The target is the ATP-cone domain of the transcriptional repressor NrdR from Burkholderia mallei.

Target sequence: PAVVKKDGSRTEFDRRKIVASMQLALRKRPVAADAIDAAVARIEYQLLASGEREVRSEKLGELVMNELRQLDTIAYVRFASVYRRFEDVSE

Starting antibody Fv, with heavy (HC) and light (LC) chains each numbered sequentially: VH: QVQLVQSGAEVKKPGASVKVSCKASGYTFTDYSMHWVRQAPGQGLEWMGWIYAKRGTTNYAQKVQGRVTMTADTSTSTAYMDLRSLRSDDTAVYYCARLNEDLSLDVWGQGTTVTVSS VL: DIVMTQTPLSLSVTPGQPASISCKSSQSLLDLEGIQDLYWYLQKPGQPPQLLIYEASNRASGVPDRFSGSGSGTDFTLKISRVEAEDVGIYYCMQDLLYPFTFGQGTKVEIK

Predicted starting complex, target first:
Amino acid sequence: PAVVKKDGSRTEFDRRKIVASMQLALRKRPVAADAIDAAVARIEYQLLASGEREVRSEKLGELVMNELRQLDTIAYVRFASVYRRFEDVSE
Amino acid sequence: QVQLVQSGAEVKKPGASVKVSCKASGYTFTDYSMHWVRQAPGQGLEWMGWIYAKRGTTNYAQKVQGRVTMTADTSTSTAYMDLRSLRSDDTAVYYCARLNEDLSLDVWGQGTTVTVSS
Amino acid sequence: DIVMTQTPLSLSVTPGQPASISCKSSQSLLDLEGIQDLYWYLQKPGQPPQLLIYEASNRASGVPDRFSGSGSGTDFTLKISRVEAEDVGIYYCMQDLLYPFTFGQGTKVEIK
């Protein structure tokens, strides 16, 4: 699906960007790479199961925060502190 | 003093496995991850992954995923790196390095030379 | 993977003269905590790498003040104000922002 950013611009969903965002939040946290991959797969599944052609970047950020909350508390706090910047992430 | 002492040099044939040990002293082994980095002859450094001994969690570089297992024995403060299905391009010096409280790889083992030749 | 590119790859320096090594990353190394996740290592002949600079500009314990690091984003520099014989070896930059951690190709520093 397309990702609709806060400024109205659109990009295609790119799982690599989600992986990178989660890796940034989980930097040096004791969380295995397989757990990150599984979390991203769950996010992808939720987007596909919705059937929506578009997803707001805010919703995507919420999905990422929910996964981080389950994986590692410190990573969740890190991500939450910069949550608004994620809504406009081009990388 | 923080010290990492590695096992001795190994000579292996292609298809075999090698297990390198890294004994830690001078710090709380379970509080920090242990990283493995290798260096082929005349080449730069290549990160292989880490293990966090307290939980047994690991992260492996994709290039070695499926062939490497990193383990730790907390009773002896020793980390292990087991590399299987060896190829000639696995010939390298293998280093362990600890992540310190400043999140830096500050102390490295002396290195273990692994030679893979037919 | 984040590509780390060092220049020059080799440097021959008269003792007592300055040296400068550049490291460029394929993307910004700024992390979520505002830290530049760039490190410098020296590997002397026959030895394991030793940490010189962490987080772009902080000298590791026991590293002489003639070593300094600077830079941000994608462009980083290691400077040695006066090169000494004991500084001979290969210098590597490294990033630990994203897995896999990656190193530059190395800069060999020799005394002329």

All structures and binding effects described here are computed predictions, not measurements.

Design 1 makes HC T58->N and LC D37->W in the starting antibody, and predicted binding is reduced. Neither antibody can be placed reliably on the target, so no contacts explain the result or separate the two replacements. The starting sequence remains the incumbent, the best design so far.

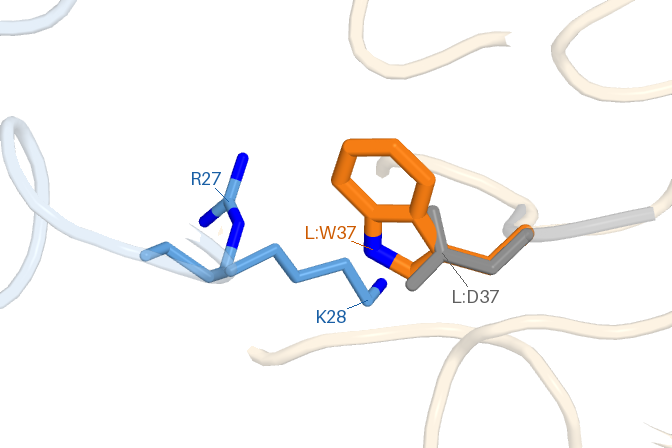
LC D37->W near target R27 and K28, with the old binder overlaid on the new pose, the old side chain in gray, the new in orange and the target residues in blue. The close-ups each come from a single predicted structure, whose polar contacts are dashed; the text goes by what most predictions agree on, which may be fewer bonds.

Design 2 makes LC D37->A alone, and predicted affinity increases greatly. The complex now has a well-defined pose, in which this CDR-L1 alanine lightly touches target R27. An aspartate might seem the natural partner for an arginine, but a carboxylate is costly to bury unless its geometry is favorable, and a small neutral side chain probably lets the surfaces meet more easily. This design becomes the incumbent, and LC A37 is carried forward.

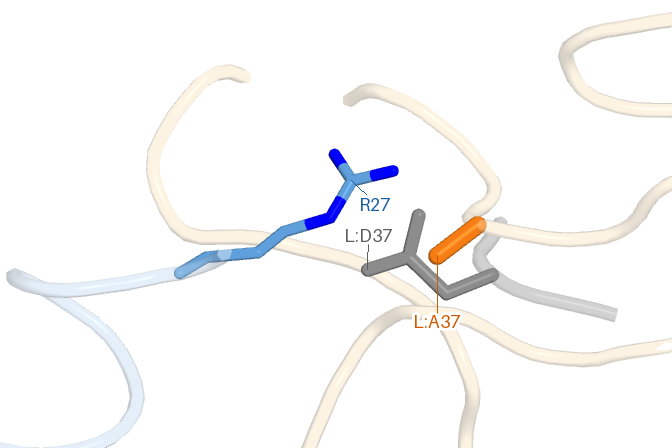
LC D37->A beside target R27.

Design 3 combines LC D96->Y and LC L98->H in CDR-L3 and is predicted to bind far worse. In the incumbent, LC D96 forms salt bridges with target R27 and K28, while LC L98 rests against target Q23. The variant has no dependable pose. Losing an acid between two basic residues is a plausible cause, although the histidine may contribute.

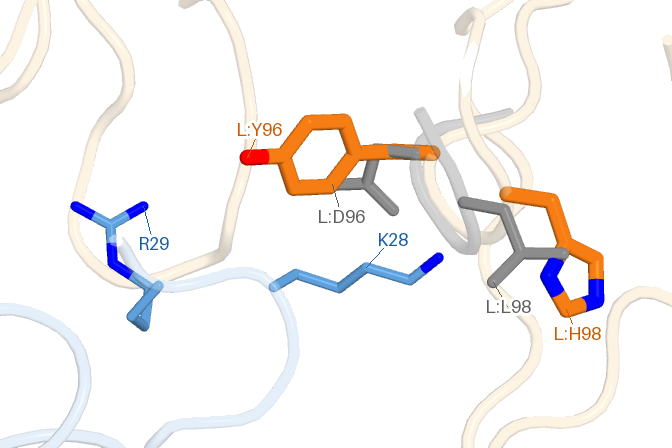
LC D96->Y and LC L98->H near target K28 and R29, with the old binder overlaid on the new pose.

With HC N100->D and LC A37->S, design 4 leaves predicted binding essentially unchanged. HC position 100, in CDR-H3, only grazes target K28 as either residue. The LC serine adds a hydrogen bond to target R27, suggesting room for a small polar group, but the pair brings no net gain and is not kept.

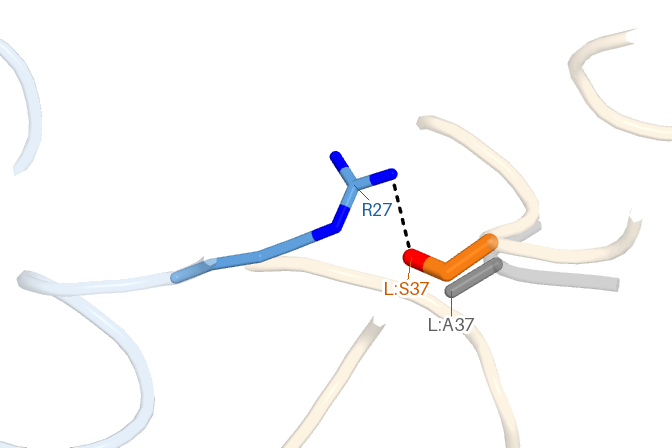
LC A37->S beside target R27.

Design 5, HC T57->F with HC L99->Y, is predicted to be neutral. In CDR-H2, the phenylalanine exchanges a glancing contact with target P30 for packing against V31 and A32. In CDR-H3, the tyrosine gives up the leucine's close contact with target K28, and LC D96 loses its salt bridge to that lysine. Gains and losses may cancel, and the incumbent stays.

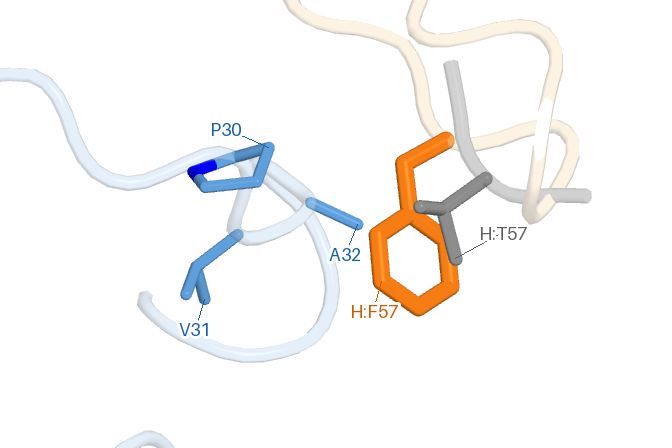
HC T57->F with target P30, V31 and A32.

Design 6 introduces HC D102->E and LC F101->Y, and predicted binding is slightly improved. The CDR-H3 glutamate loses the aspartate's faint contact with target K28, while the CDR-L3 ring stays at the fringe of that lysine. Elsewhere, HC T58 and HC N59 gain hydrogen bonds to the backbone of target A33 and V31, respectively, as some contacts with K28 disappear. The small benefit may therefore be indirect, and it cannot be assigned to either replacement. Both pass into the new incumbent.

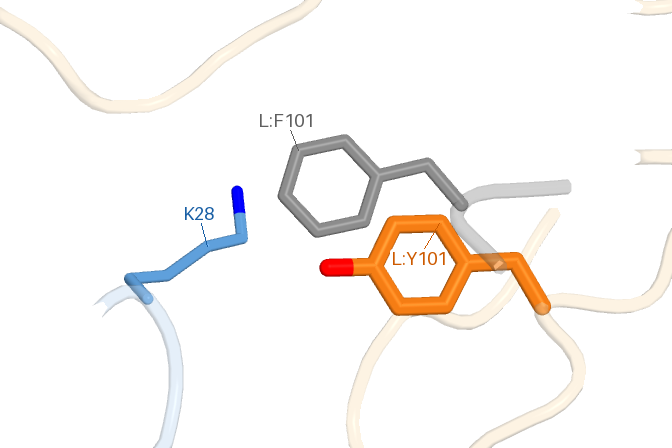
LC F101->Y beside target K28.

For design 7, which carries HC W50->Y and LC L97->Y, predicted binding is much weaker. The incumbent's CDR-H2 tryptophan lies against target P30 and its CDR-L3 leucine against target L24, whereas the variant cannot be positioned with confidence. Tyrosine changes the shape and adds a hydroxyl at both nonpolar contacts, so either could be responsible.

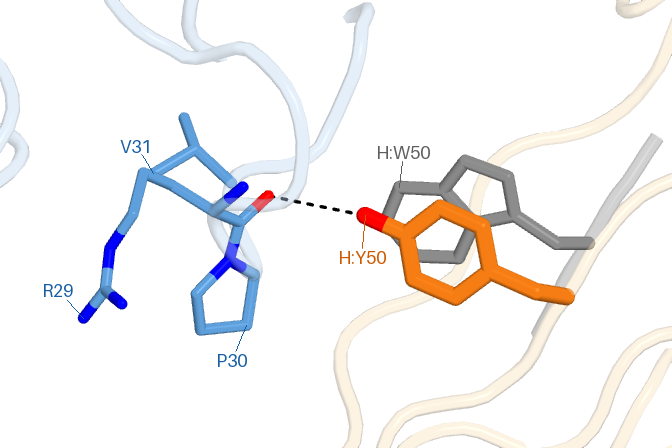
HC W50->Y with target R29, P30 and V31.

Design 8 shortens two side chains through HC R55->A and LC I35->A, and predicted affinity decreases. The original residues only brush target P30 and R27, respectively, and neither alanine holds a steady contact. The hydrogen bonds from HC T58 and HC N59 to the target backbone also vanish. One or both of the longer side chains may help support the binding loops despite touching the target so little.

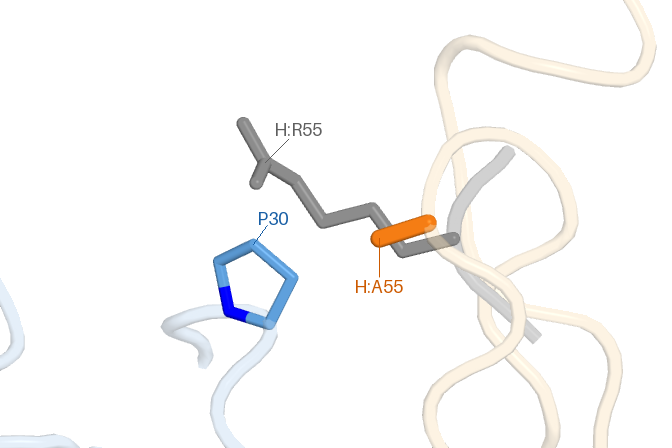
HC R55->A near target P30.

Design 9 makes the single replacement LC Y99->N, with predicted binding about unchanged. The CDR-L3 tyrosine leans on target Q23 and hydrogen-bonds to it through its own backbone, while the asparagine scarcely reaches it. CDR-H2 hydrogen bonds to target V31 and A33 are lost too. The ring appears dispensable in this setting, but the replacement is not adopted.

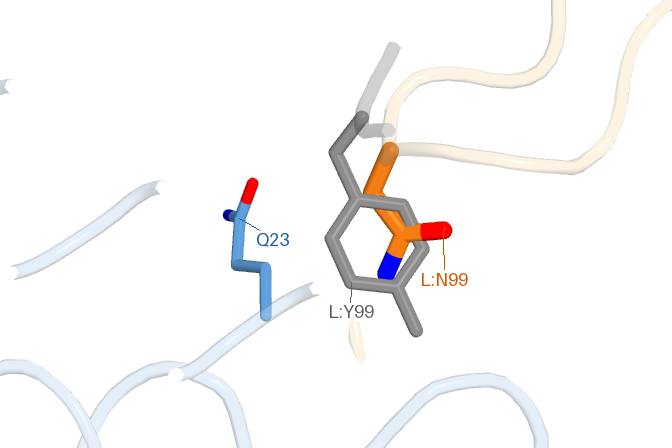
LC Y99->N beside target Q23.

Design 10 pairs LC D31->Y with LC Y99->S and is predicted to be strongly deleterious. It removes the CDR-L1 aspartate's salt bridge to target R27 along with the ring against target Q23, and no reliable pose remains. Since LC position 99 tolerates asparagine, suspicion falls more on the loss of LC D31, though serine is not tested alone.

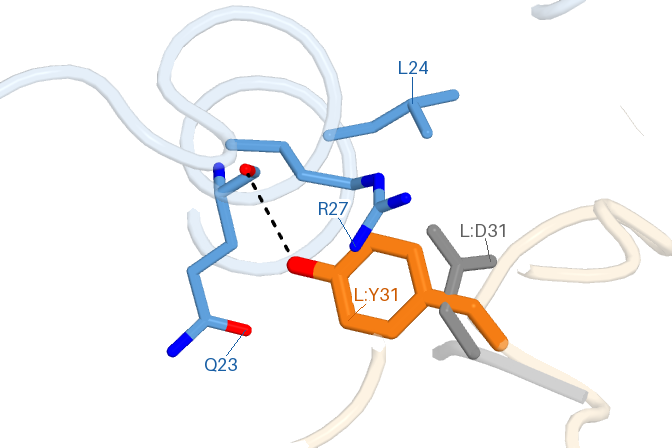
LC D31->Y near target Q23, L24 and R27, with the old binder overlaid on the new pose.

In design 11, HC T57->W and LC L32->W, predicted affinity decreases sharply. Both tryptophans touch more of the target than the residues they replace. The HC one adds target P30 and V31 to A32, and the LC one, in CDR-L1, adds target F79 and V82 to L24, A25 and R78. However, HC W50 leaves target P30, HC L103 loses its backbone hydrogen bond to target K28, and LC E33 no longer lies along target R78. The added bulk may displace contacts that matter more than those it creates.

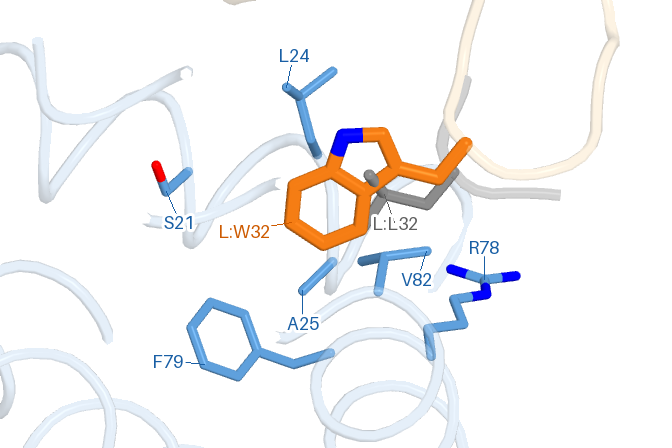
LC L32->W among target S21, L24, A25, R78, F79 and V82.

Design 12 contains HC T57->S and LC E33->A and is predicted to bind worse. The serine preserves the threonine's packing against target A32, but the CDR-L1 alanine loses both the packing and the salt bridge that the glutamate makes with target R78. The missing charge pair is the likelier explanation, although the two replacements are not separated.

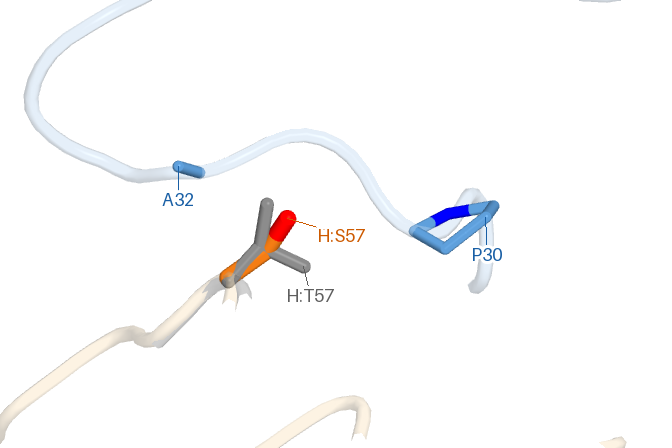
HC T57->S with target P30 and A32.

HC L103->Y, the only replacement in design 13, is predicted to be neutral. The CDR-H3 leucine contacts target K28 through packing and a backbone hydrogen bond, whereas the tyrosine has no lasting target contact. HC L99 and HC E101 take up equivalent interactions with the lysine, which suggests that this loop has more than one way to hold it. The incumbent is retained.

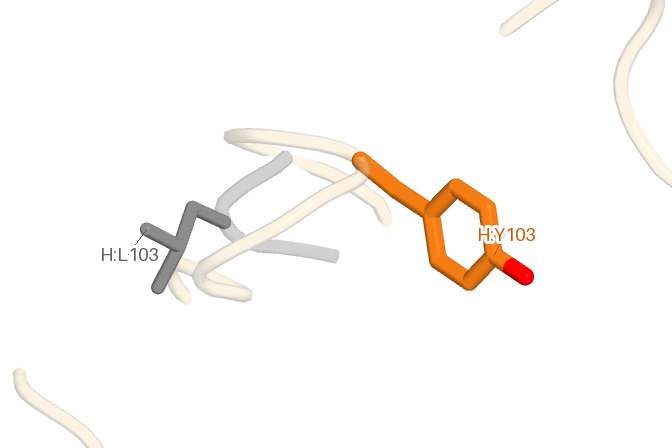
HC L103->Y, with the old binder overlaid on the new pose and no target residue near enough to draw.

Design 14 joins HC S104->G to the reversion LC Y101->F, and predicted binding is effectively unchanged. The glycine drops a marginal CDR-H3 contact with target K28, and the LC ring skims that lysine with or without its hydroxyl. HC W50 gains packing on target V31 and A32 while other CDR-H2 contacts are lost, apparently an even exchange. Neither replacement is carried forward from this design.

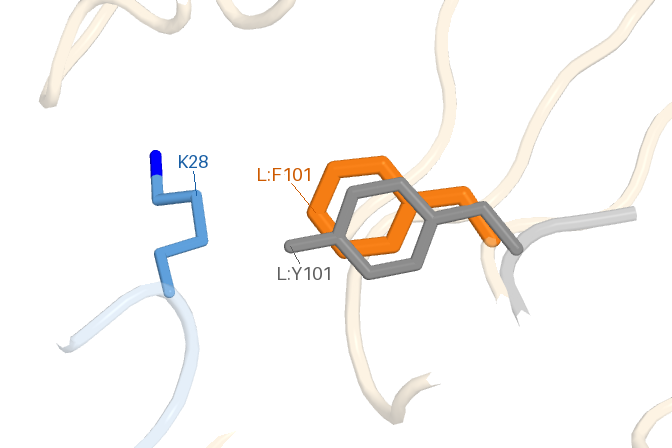
LC Y101->F near target K28, with the old binder overlaid on the new pose.

Design 15 makes LC D31->E and LC L98->A, and predicted binding is greatly reduced. In the incumbent, the aspartate pairs with target R27 and the leucine sits against target L24; the variant has no trustworthy pose. Keeping the negative charge is not enough in this combination. The longer acid may fit poorly, the alanine may leave a hydrophobic gap, or both.

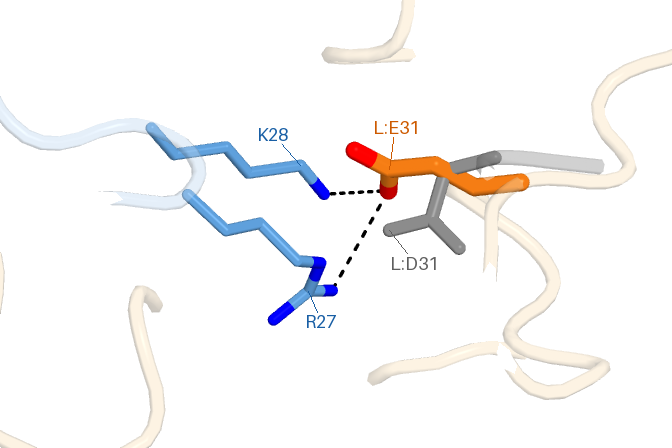
LC D31->E near target R27 and K28, with the old binder overlaid on the new pose.

Design 16 places two acids in CDR-L1, LC L32->D and LC A37->D, and is predicted to bind far worse. The leucine that covers target L24, A25 and R78 is gone, and the pose becomes uncertain. A carboxylate is a poor match for that largely nonpolar contact, and the other replacement restores the aspartate whose removal is predicted to be so beneficial in design 2. Both probably contribute.

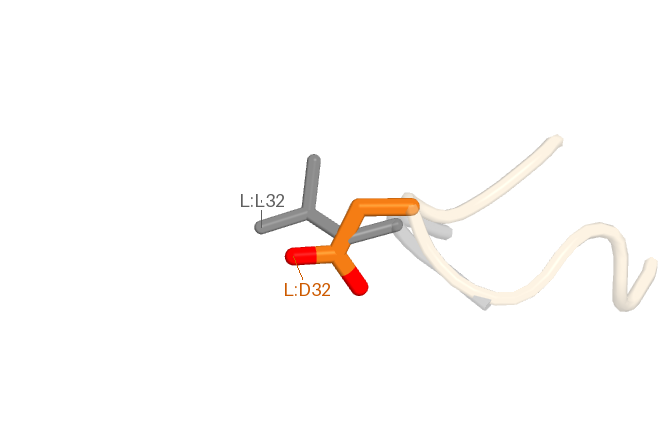
LC L32->D, with the old binder overlaid on the new pose and no target residue within drawing range.

With LC A37->D and LC Y101->D in design 17, predicted binding is much weaker. Two light contacts nevertheless turn into salt bridges, LC D37 with target R27 and LC D101 with target K28. Meanwhile, CDR-H2 loses contacts with target V31, A32 and A33. The new ion pairs may not repay the cost of stripping water from the acids, so a modelled salt bridge is not by itself evidence of improvement.

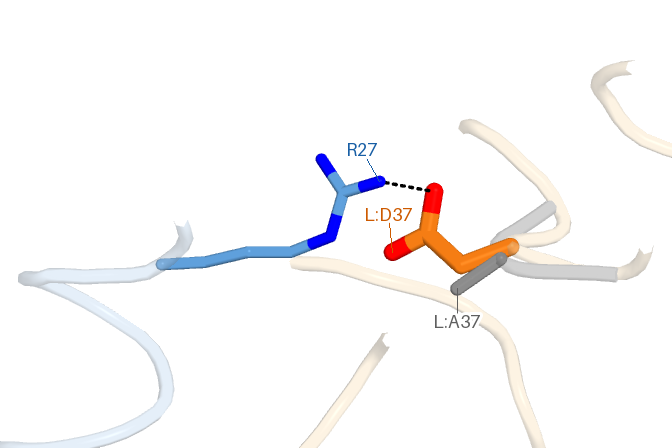
LC A37->D beside target R27.

Design 18 combines HC W50->L with LC Y101->F, and predicted affinity increases. The leucine keeps the tryptophan's contact with target P30, and the phenylalanine remains at the edge of target K28. HC T57 now meets target V31, and HC L99 and HC E101 engage K28, while hydrogen bonds to target A33 and from HC L103 to K28 are lost. A smaller hydrophobe may seat the proline better. The neutral result with LC Y101->F in design 14 points toward the leucine, but does not isolate it. Both replacements enter the new incumbent.

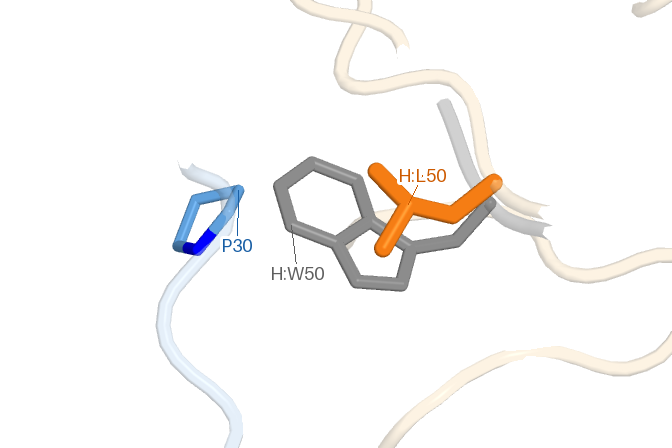
HC W50->L near target P30, with the old binder overlaid on the new pose.

Design 19, LC L32->Y with LC E33->D, is predicted to be highly deleterious. The tyrosine retains contact with target L24 and A25 and adds R78 and V82, while the aspartate still forms a salt bridge with R78. These local contacts do not explain the decline. Farther away, HC L50 loses target P30 and HC E101 its backbone hydrogen bond to target K28, so the larger ring or the shorter acid may shift the whole antibody.

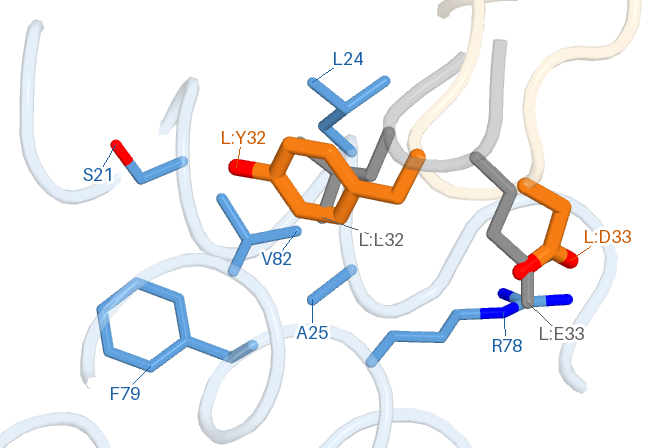
LC L32->Y and LC E33->D among target S21, L24, A25, R78, F79 and V82.

The best design overall is design 18, which has a confidently modelled interface and is predicted to bind far better than the starting antibody. It carries HC W50->L, HC D102->E and LC D37->A, with LC position 101 back at its original phenylalanine.

Final sequence: VH: QVQLVQSGAEVKKPGASVKVSCKASGYTFTDYSMHWVRQAPGQGLEWMGLIYAKRGTTNYAQKVQGRVTMTADTSTSTAYMDLRSLRSDDTAVYYCARLNEELSLDVWGQGTTVTVSS VL: DIVMTQTPLSLSVTPGQPASISCKSSQSLLDLEGIQALYWYLQKPGQPPQLLIYEASNRASGVPDRFSGSGSGTDFTLKISRVEAEDVGIYYCMQDLLYPFTFGQGTKVEIK

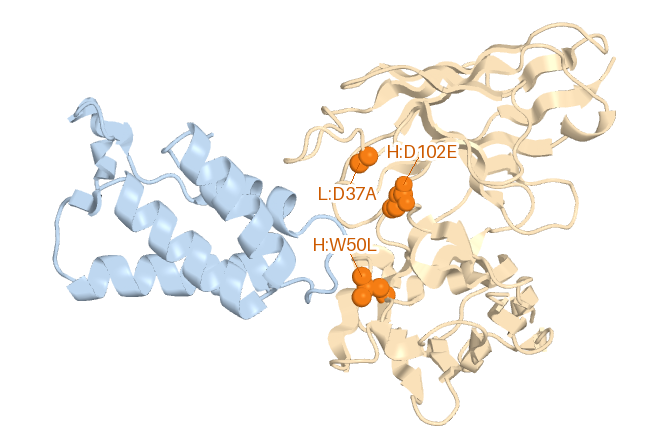
The whole final complex, with the target in pale blue, the binder in pale orange and side chains that differ from the start as orange spheres.

The predictions favor a binder that surrounds the target loop from R27 to A33 and reaches the neighboring helices with well-placed acids. LC D31 and LC D96 pair with target R27, supported by a hydrogen bond from LC Y39. LC E33 pairs with target R78, and HC E101 with both R29 and R78. At LC position 37, beside target R27, the preference is instead for a small uncharged residue: alanine gives the clearest predicted gain, and serine appears tolerated.

Around these charges, the predictions favor moderately sized hydrophobic side chains. LC L32, LC L97 and LC L98 cover the target helix from Q23 to A25, HC L50 joins HC Y52 against target P30, and HC L99 lies along target K28. HC T57 and HC N59 extend the interface to target V31 and A33. LC position 99 and HC position 103 each accept a very different side chain with little predicted effect.

The changes to avoid are aspartate at LC position 37, extra acids added merely because the target is basic, and large aromatics or an acid at LC position 32. Removing or resizing the established LC acids also accompanies weaker predicted binding, as does trimming HC R55 and LC I35 together. Most of these cautions come from paired replacements, so they apply most firmly to the combinations tried. Across them, the predictions favor preserving the fit of both chains over adding contacts at one site.